# A minibinder against General stress protein 26

The starting design is a helical minibinder of 72 residues. It lays its first helix across strands and loops of General stress protein 26, while the loop between its third and fourth helices meets a neighbouring patch. All structures and binding outcomes here are computational predictions, and none has been measured.

Target sequence: MALTQEQIEDYLKSTKRILLSTVTEDNKPDIRILGAIATDGVKTYFSTQANARKVAQIEKNDNVAIYFEAPGQEFPNYVNVTVYGKAKKVGCEKGIEKAAALIKENLPKFELTEEKAIFVVEPEEIKIFNSSAELAQDKVQIVKYN

Starting design: QSAEEAAQEVVDDIDDQADFYSDDSVAEAIAAIIRKSGKQKEVVRLARERAPKNKEAQEILDIVQTKFGVGN

Predicted complex (target, then binder):
């Protein structure tokens, strides 16, 4: 069967790291693994050095993709999730404090400093592959957000 | 590769990798990048300037200089 909203959120929350894809100035893909991350519902937060290349890339082109693959899954039965959306810098103090607390829960050594920025990715589309779904039409699920 | 480009690569790699690996392991990889640059002192100085309050980055660069003998 297709995953429920709650099952999707639980899957994202089970993930300790993400692959974040950004677009370079010359319209090429760039990608890296991030550990200073957390999810809240279907939103993904991440923290990075404010002067990092990925931040400069997002400032010029805010389109990103995030790949989630939870640990402990084995072929041929697994779930993976791709989130497509826009990365936005978290600007308000309460929003930053909340996101930093979520990230620290997920990565205990995390420390927010004035040199770091926090971003939120709200999904435009989530694509789910679930190899264990009984019916073939349920193995791929696409959820669109406006 | 300019010293600024190498320093940016160093800071980006530290920011990305230190979440997952020990400071020693990250420092070993960073030492190789800095050694390859041919501008060791300048790259270390610029990397420190780009993340002056990032304690883990400063510790990793300390290990690069002390344990691996690079950038002195």
């Amino acid at each position: 069967m297709a995953l429920t909203q709650e099952q999707i959120e639980d899957y994202l929350k089970s993930t300790k790291r993400i692959l974040l894809s950004t677009v370079t100035e010359d319209n090429k893909p760039d990608i890296r693994i991030l550990g200073a991350i957390a999810t809240d519902g279907v939103k993904t937060y991440f923290s990075t050095q404010a002067n990092a290349r990925k931040v400069a890339q997002i400032e010029k082109n805010d389109n990103v993709a995030i790949y989630f693959e939870a640990p402990g899954q084995e072929f041929p039965n697994y779930v993976n999730v791709t989130v497509y959306g826009k990365a936005k810098k978290v600007g308000c103090e309460k929003g930053i404090e909340k996101a930093a607390a979520l990230i620290k829960e997920n990565l205990p050594k995390f420390e927010l400093t004035e040199e770091k920025a926090i971003f939120v990715v709200e999904p435009e589309e989530i694509k789910i592959f679930n190899s264990s779904a009984e019916l073939a039409q349920d193995k791929v699920q696409i959820v669109k957000y406006n | 590769q300019s010293a600024e480009e190498a320093a940016q690569e160093v800071v980006d790699d530290i920011d990305d990798q230190a979440d997952f690996y020990s400071d020693d392991s990250v420092a070993e990889a960073i030492a190789a990048i800095i050694r390859k640059s041919g501008k060791q002192k300048e790259v270390v100085r610029l990397a420190r300037e780009r993340a002056p309050k990032n304690k883990e980055a400063q510790e990793i660069l300390d290990i690069v200089q002390t344990k691996f003998g690079v950038g002195n």

Along binder helix 1, Q8 and D12 meet target R53, D15 and D16 form salt bridges with target K54, and D19 and F20 lie around target G35. Binder loop residues P52, K53 and N54 gather at target E115, and binder E56 pairs with target K109. Mutation positions always refer to the binder.

## D to Q at position 15, F to Y at 20, R to D at 50, P to N at 52

The model predicts greatly impaired binding for these four mutations. It cannot place the binder reliably, so the new contacts are unknown. Glutamine removes the charge that pairs with target K54, and tyrosine adds a hydroxyl near target I33 and L34. The other two mutations alter residues that touch target N51 and E115. Any of them could contribute, and the starting design stays.

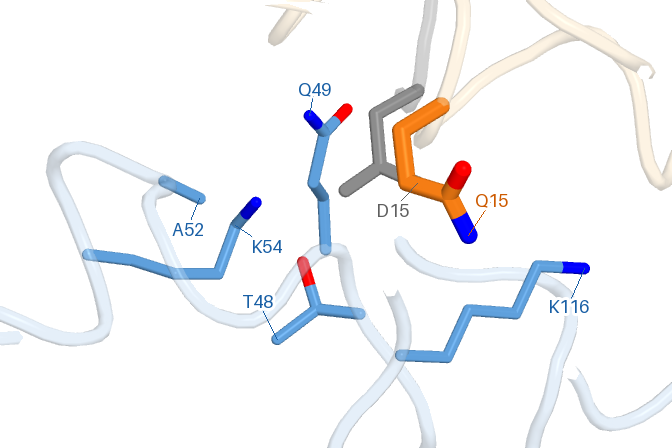
D to Q at position 15, with the old side chain gray, the new one orange, and target T48, Q49, A52, K54 and K116 blue. Each close-up shows one of several predicted models, with close polar atoms joined by dashes; a bond that most other predictions lack is treated as absent in the text.

## A to G at position 18

Applied to the starting design, this helix 1 mutation is predicted to be roughly binding-neutral. Position 18 hydrogen-bonds to target K109 through its backbone, which glycine does too, so the methyl group appears dispensable. A few contacts elsewhere on the helix lapse without evident cost. The mutation is not kept.

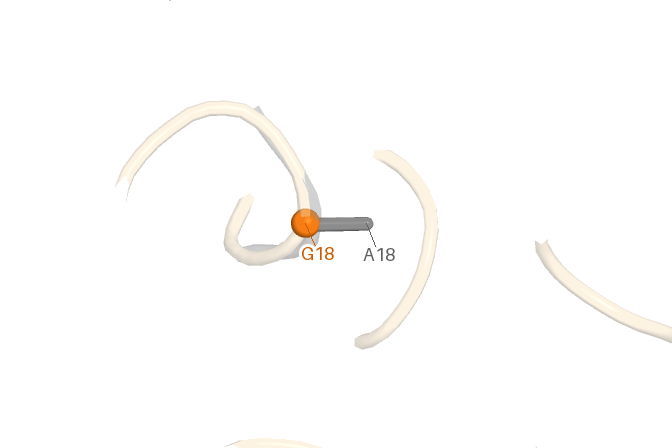
A to G at position 18, with no target residue near enough to draw.

## N to Y at position 54

Once tyrosine enters this loop position, the modelled interaction is undermined. The backbone hydrogen bond to target E115 survives, but the ring only rests against target Q49, where asparagine makes a hydrogen bond. Binder Q8 also loses its packing against target R53. A small polar partner seems to suit target Q49 better, and N54 stays.

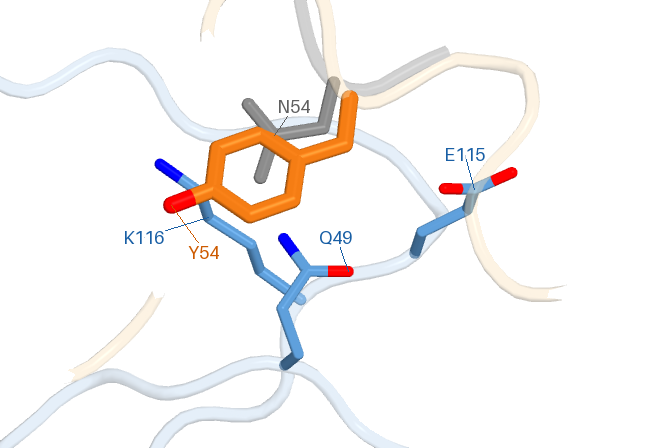
N to Y at position 54, beside target Q49, E115 and K116.

## Q to W at position 8

The predicted affinity with tryptophan here trails that of the starting design by a wide margin. The ring still lies against target R53, but glutamine's hydrogen bond to the backbone of target N51 is gone. The binder loop also loses packing against target E114 and E115, suggesting that bulk on this part of helix 1 disturbs the wider fit. Q8 is retained.

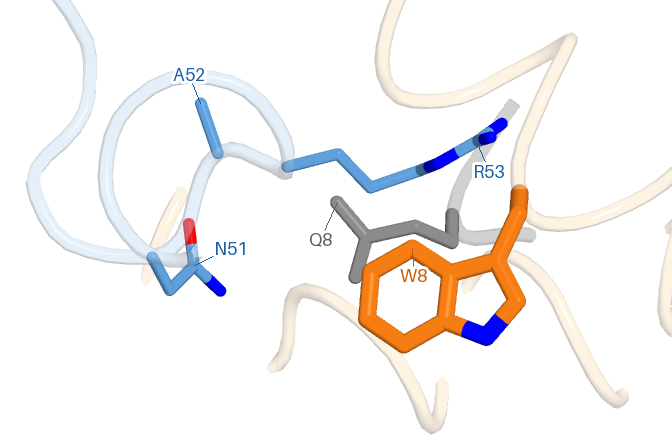
Q to W at position 8, with target N51, A52 and R53.

## D to P at position 19, F to L at 20

In the prediction, this helix 1 pair seems highly favorable to binding. Proline gives up aspartate's hydrogen bonds to the backbone of target G35 and A36 but stays against target G35 and L107. Leucine keeps phenylalanine's contacts with target R17 and I33, though not L34 and G35. Binder D12 gains contact with target A52.

The contacts alone do not explain so large a gain. One possibility is that proline avoids the cost of stripping water from a charge beside target L107, but neither mutation is tested alone. Both carry forward in the best design so far.

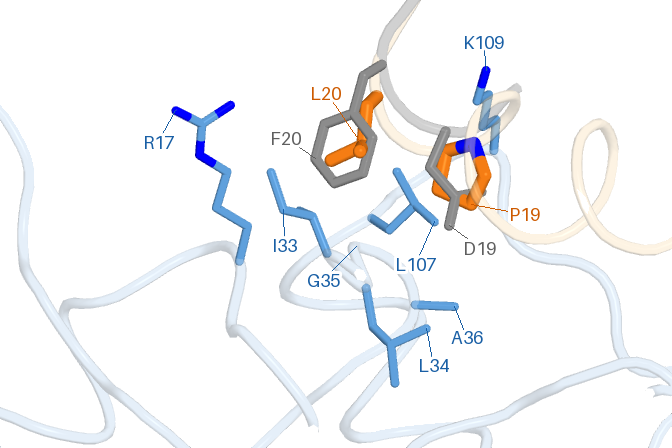
D to P at position 19 and F to L at position 20, among target R17, I33, G35, A36 and L107.

## Q to L at position 17, P to D at 19, K to L at 53, N to D at 54

The binder carrying these mutations is predicted to underperform the best design so far. Position 17 makes no lasting target contact either way, and D19 returns a charge beside target G35 and L107. In the loop, L53 trades a salt bridge with target E114 for packing, and D54 loses the hydrogen bond to target Q49. The two aspartates are plausible causes, though neither is isolated. The set is dropped.

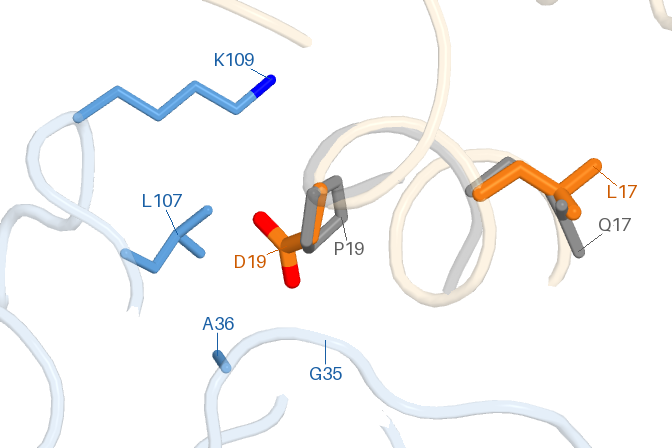
P to D at position 19 and Q to L at position 17, with target G35, A36, L107 and K109.

## K to L at position 53

Model output for this loop mutation alone indicates improved binding. Leucine loses lysine's salt bridge with target E114, lies against target E114 and E115, and keeps the backbone hydrogen bond to the latter. Binder D15 meanwhile switches its salt bridge from target K54 to K116.

Exposed salt bridges are often worth little, so covering the glutamates' carbon stems may be the better bargain. The previous design's loss therefore probably involves its other mutations. L53 carries forward.

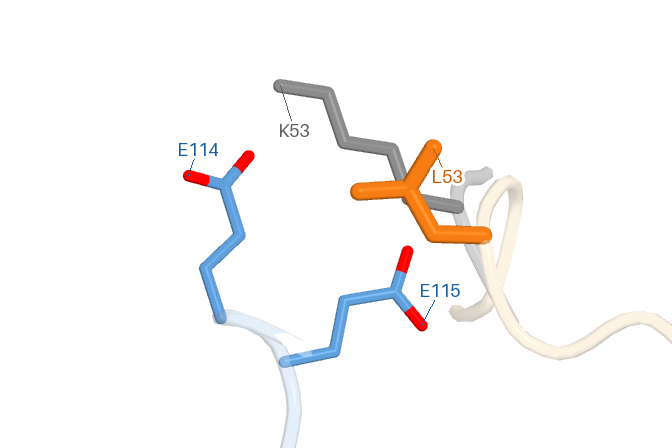
K to L at position 53, next to target E114 and E115.

## L to W at position 20, E to Y at 56

Applied to the best design so far, this pair disfavors binding in the model. Tryptophan touches target R17 and I33 as leucine does, but loses target G35. On helix 4, tyrosine only grazes target K109, where glutamate packs and forms a salt bridge. Binder D12 also loses its salt bridge with target R53. The rings apparently do not repay these losses, and neither is kept.

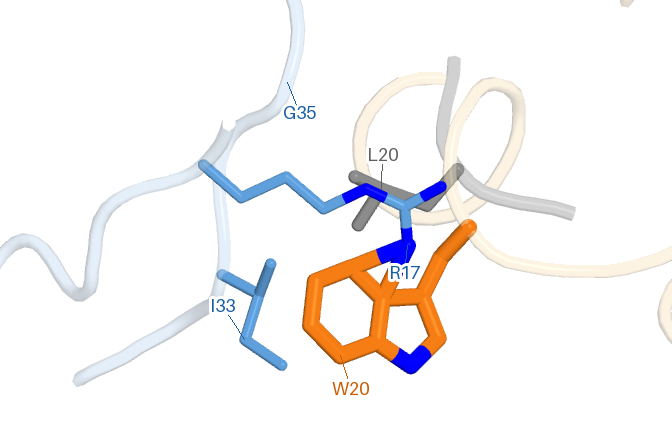
L to W at position 20, with target R17, I33 and G35.

## A to L at position 51

Once this loop mutation is made, the computed interaction is preserved at about the same strength. Alanine scarcely reaches target Q49 and E115, whereas leucine settles against Q49. Binder D15 returns from target K116 to K54, while binder Q8 and D12 lose some packing. Gains and losses may cancel, and the mutation is not adopted here.

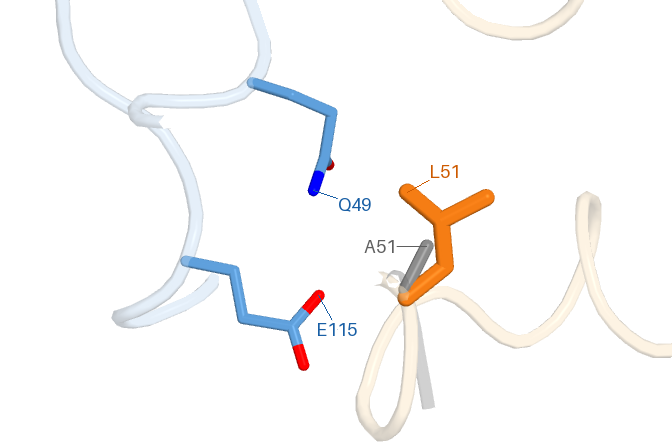
A to L at position 51, beside target Q49 and E115.

## E to D at position 9, D to N at 23, E to K at 28, A to L at 51

The expected affinity with these four mutations exceeds that of the best design so far. On helix 1, the shorter D9 forms a salt bridge with target R53, which glutamate only brushes. L51 again meets target Q49, and D15 again pairs with target K54. Positions 23 and 28, on helix 2, have no stable target contact before or after.

Since L51 alone changes little, the salt bridge from D9 is an attractive explanation, but indirect or combined effects remain possible. All four carry forward.

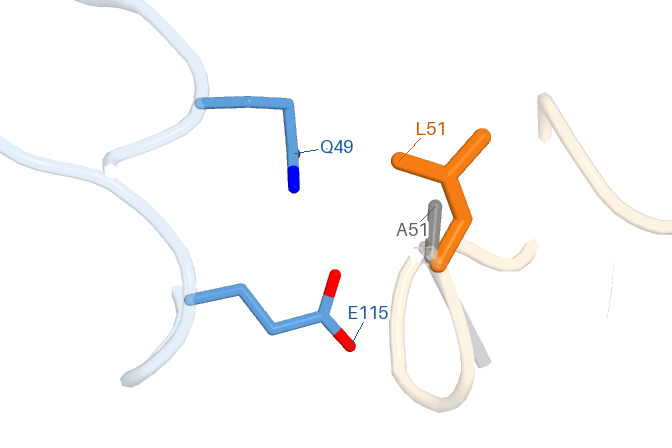
A to L at position 51 in the four-mutation design, with target Q49 and E115.

## D to H at position 12, D to P at 15, D to A at 16, L to A at 20

These helix 1 mutations seem strongly unfavorable to predicted binding, and no trustworthy bound arrangement emerges. They remove three acids that pair with target R53 and K54, and shorten the side chain lying on target R17 and I33. Proline at position 15 may also distort the helix. The causes cannot be separated, and the set is discarded.

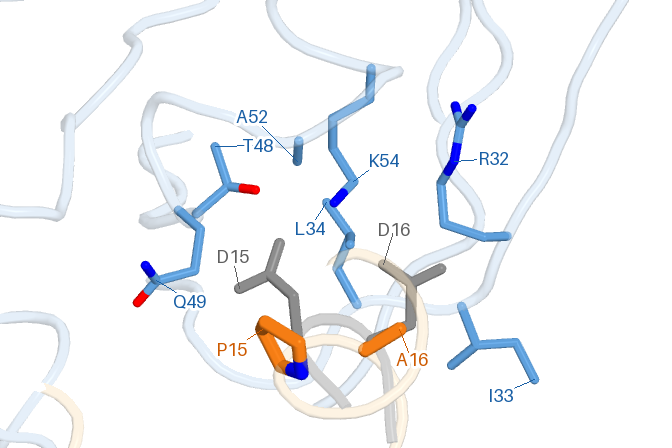
D to P at position 15 and D to A at position 16, overlaid on the earlier design's pose near target R32, T48, Q49 and K54.

## D to V at position 9, D to N at 16, Y to H at 21, L to V at 53

With these mutations, the binder falls far short of the best design so far in modelled binding. V9 loses the salt bridge with target R53, and N16 offers target K54 a hydrogen bond in place of a salt bridge. In the loops, position 21 remains marginal to the interface and V53 keeps leucine's contacts with target E115. Losing two charge pairs is the likeliest cause, though unproven. None is kept.

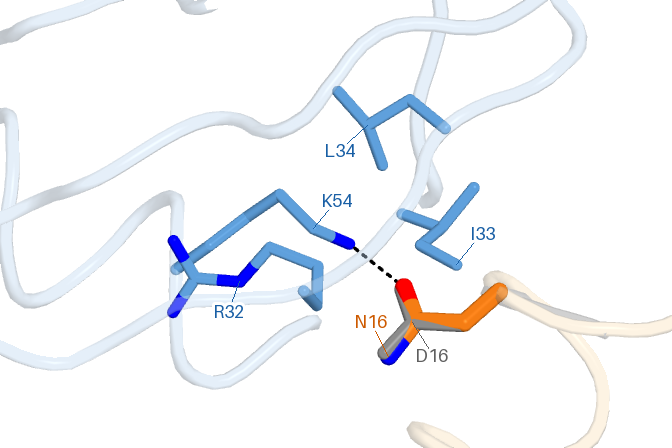
D to N at position 16, with target R32, I33, L34 and K54.

## L to D at position 20, N to H at 54

The model reports severely impaired binding for this pair and finds no dependable placement. Aspartate puts a charge where leucine covers target I33, although target R17 is nearby as a possible partner. Histidine replaces the amide that hydrogen-bonds to target Q49. Either could be costly, and both are dropped.

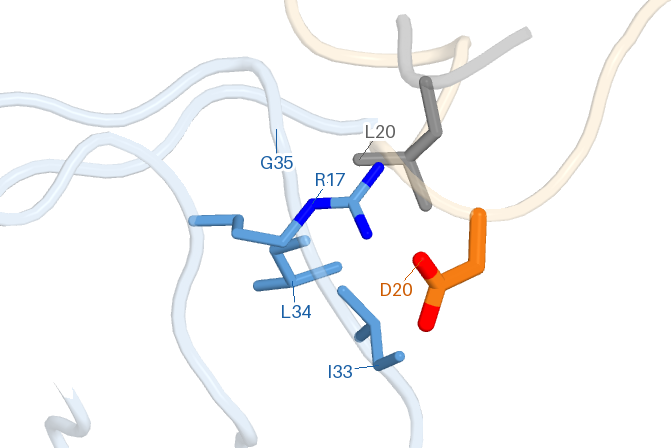
L to D at position 20, overlaid on the earlier design's pose with target R17, I33, L34 and G35.

## P to Y at position 19

Applied to the best design so far, tyrosine here is predicted to disfavor binding. Proline sits against target G35 and A36. Tyrosine leaves G35, reaches target L107, K109 and F110, and hydrogen-bonds to target K116. However, binder E56 loses both its packing and its salt bridge with target K109. The ring may displace an interaction worth more than those it adds, and P19 stays.

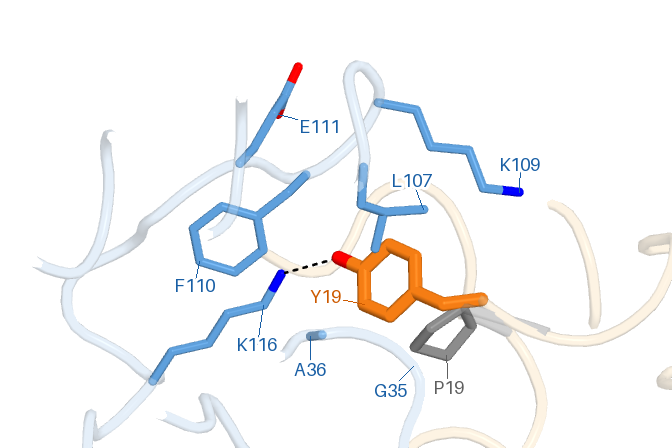
P to Y at position 19, among target G35, A36, L107, K109, F110 and K116.

## L to A at position 20, L to K at 51

Once both leucines are replaced, the predicted interaction is badly undermined and the binder's position becomes uncertain. Alanine is probably too short to cover target R17 and I33, while lysine brings a charge to the loop site against target Q49. Position 51 tolerates alanine, which casts suspicion on position 20, but lysine could carry its own penalty. Both leucines remain.

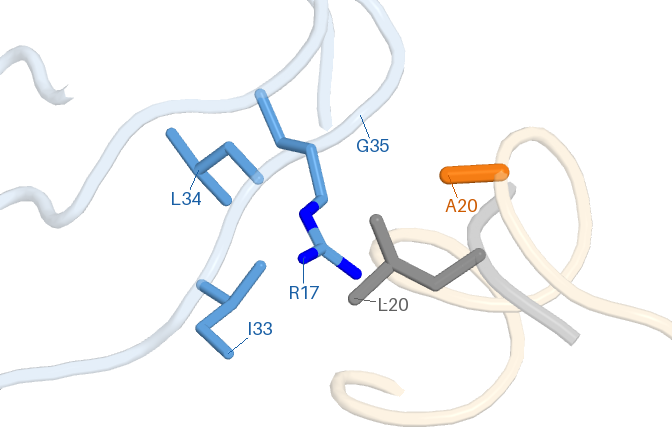
L to A at position 20, with target R17, I33, L34 and G35.

## L to M at position 51

The computed affinity with methionine roughly equals that of the best design so far. It only skims target Q49 and E115, whereas leucine rests against Q49. Like the comparison with alanine, this suggests that close packing here adds little. L51 stays.

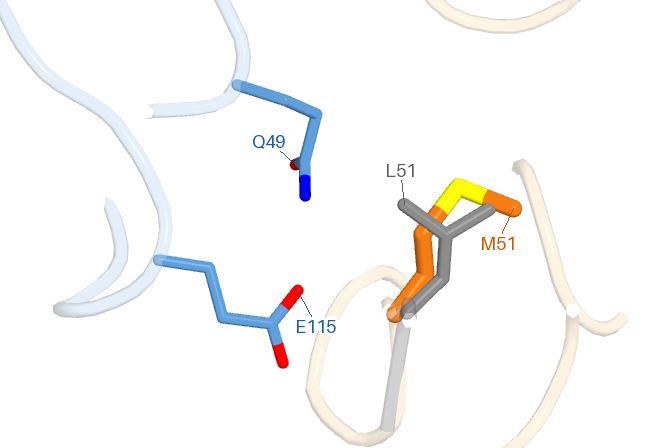
L to M at position 51, near target Q49 and E115.

## The best design overall

The best design combines D to P at position 19, F to L at 20, K to L at 53, E to D at 9, D to N at 23, E to K at 28 and A to L at 51. Its predicted binding is far better than that of the starting design, and its interface is modelled with confidence.

Final design: QSAEEAAQDVVDDIDDQAPLYSNDSVAKAIAAIIRKSGKQKEVVRLARERLPLNKEAQEILDIVQTKFGVGN

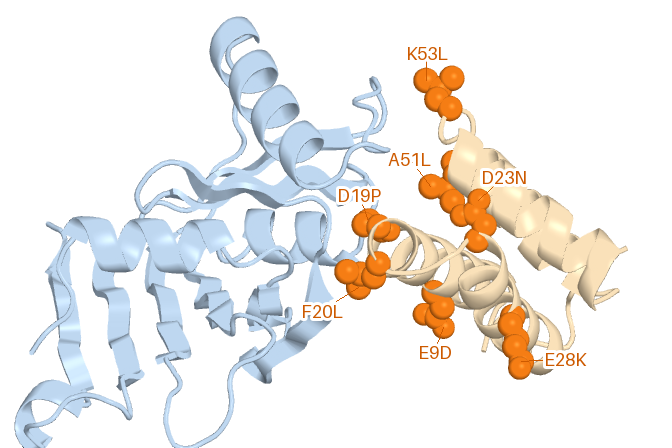
The whole final complex, with the target pale blue, the binder pale orange and side chains that differ from the start as orange spheres.

## What this target wants from a binder

The predictions favor an acidic face on helix 1, with binder D9 and D12 against target R53, and binder D15 and D16 against target K54. The evidence supports these acids as a group, since none is changed alone. Further along, the favored pairing is compact and nonpolar: proline at position 19 over target G35 and A36, and leucine at 20 against target R17 and I33.

The predictions also favor amides at positions 8 and 54, hydrogen-bonding to target N51 and Q49 respectively, and leucine over lysine at 53 beside target E115. Glutamate at 56 appears worth keeping for its pairing with target K109. Position 18 accepts alanine or glycine, and 51 accepts alanine, leucine or methionine.

They argue against neutralizing the acidic face, placing large aromatic rings at 8, 19 or 54 and, less certainly, making position 20 tiny or acidic. New contacts appear to be a poor trade when they dislodge a neighbouring interaction.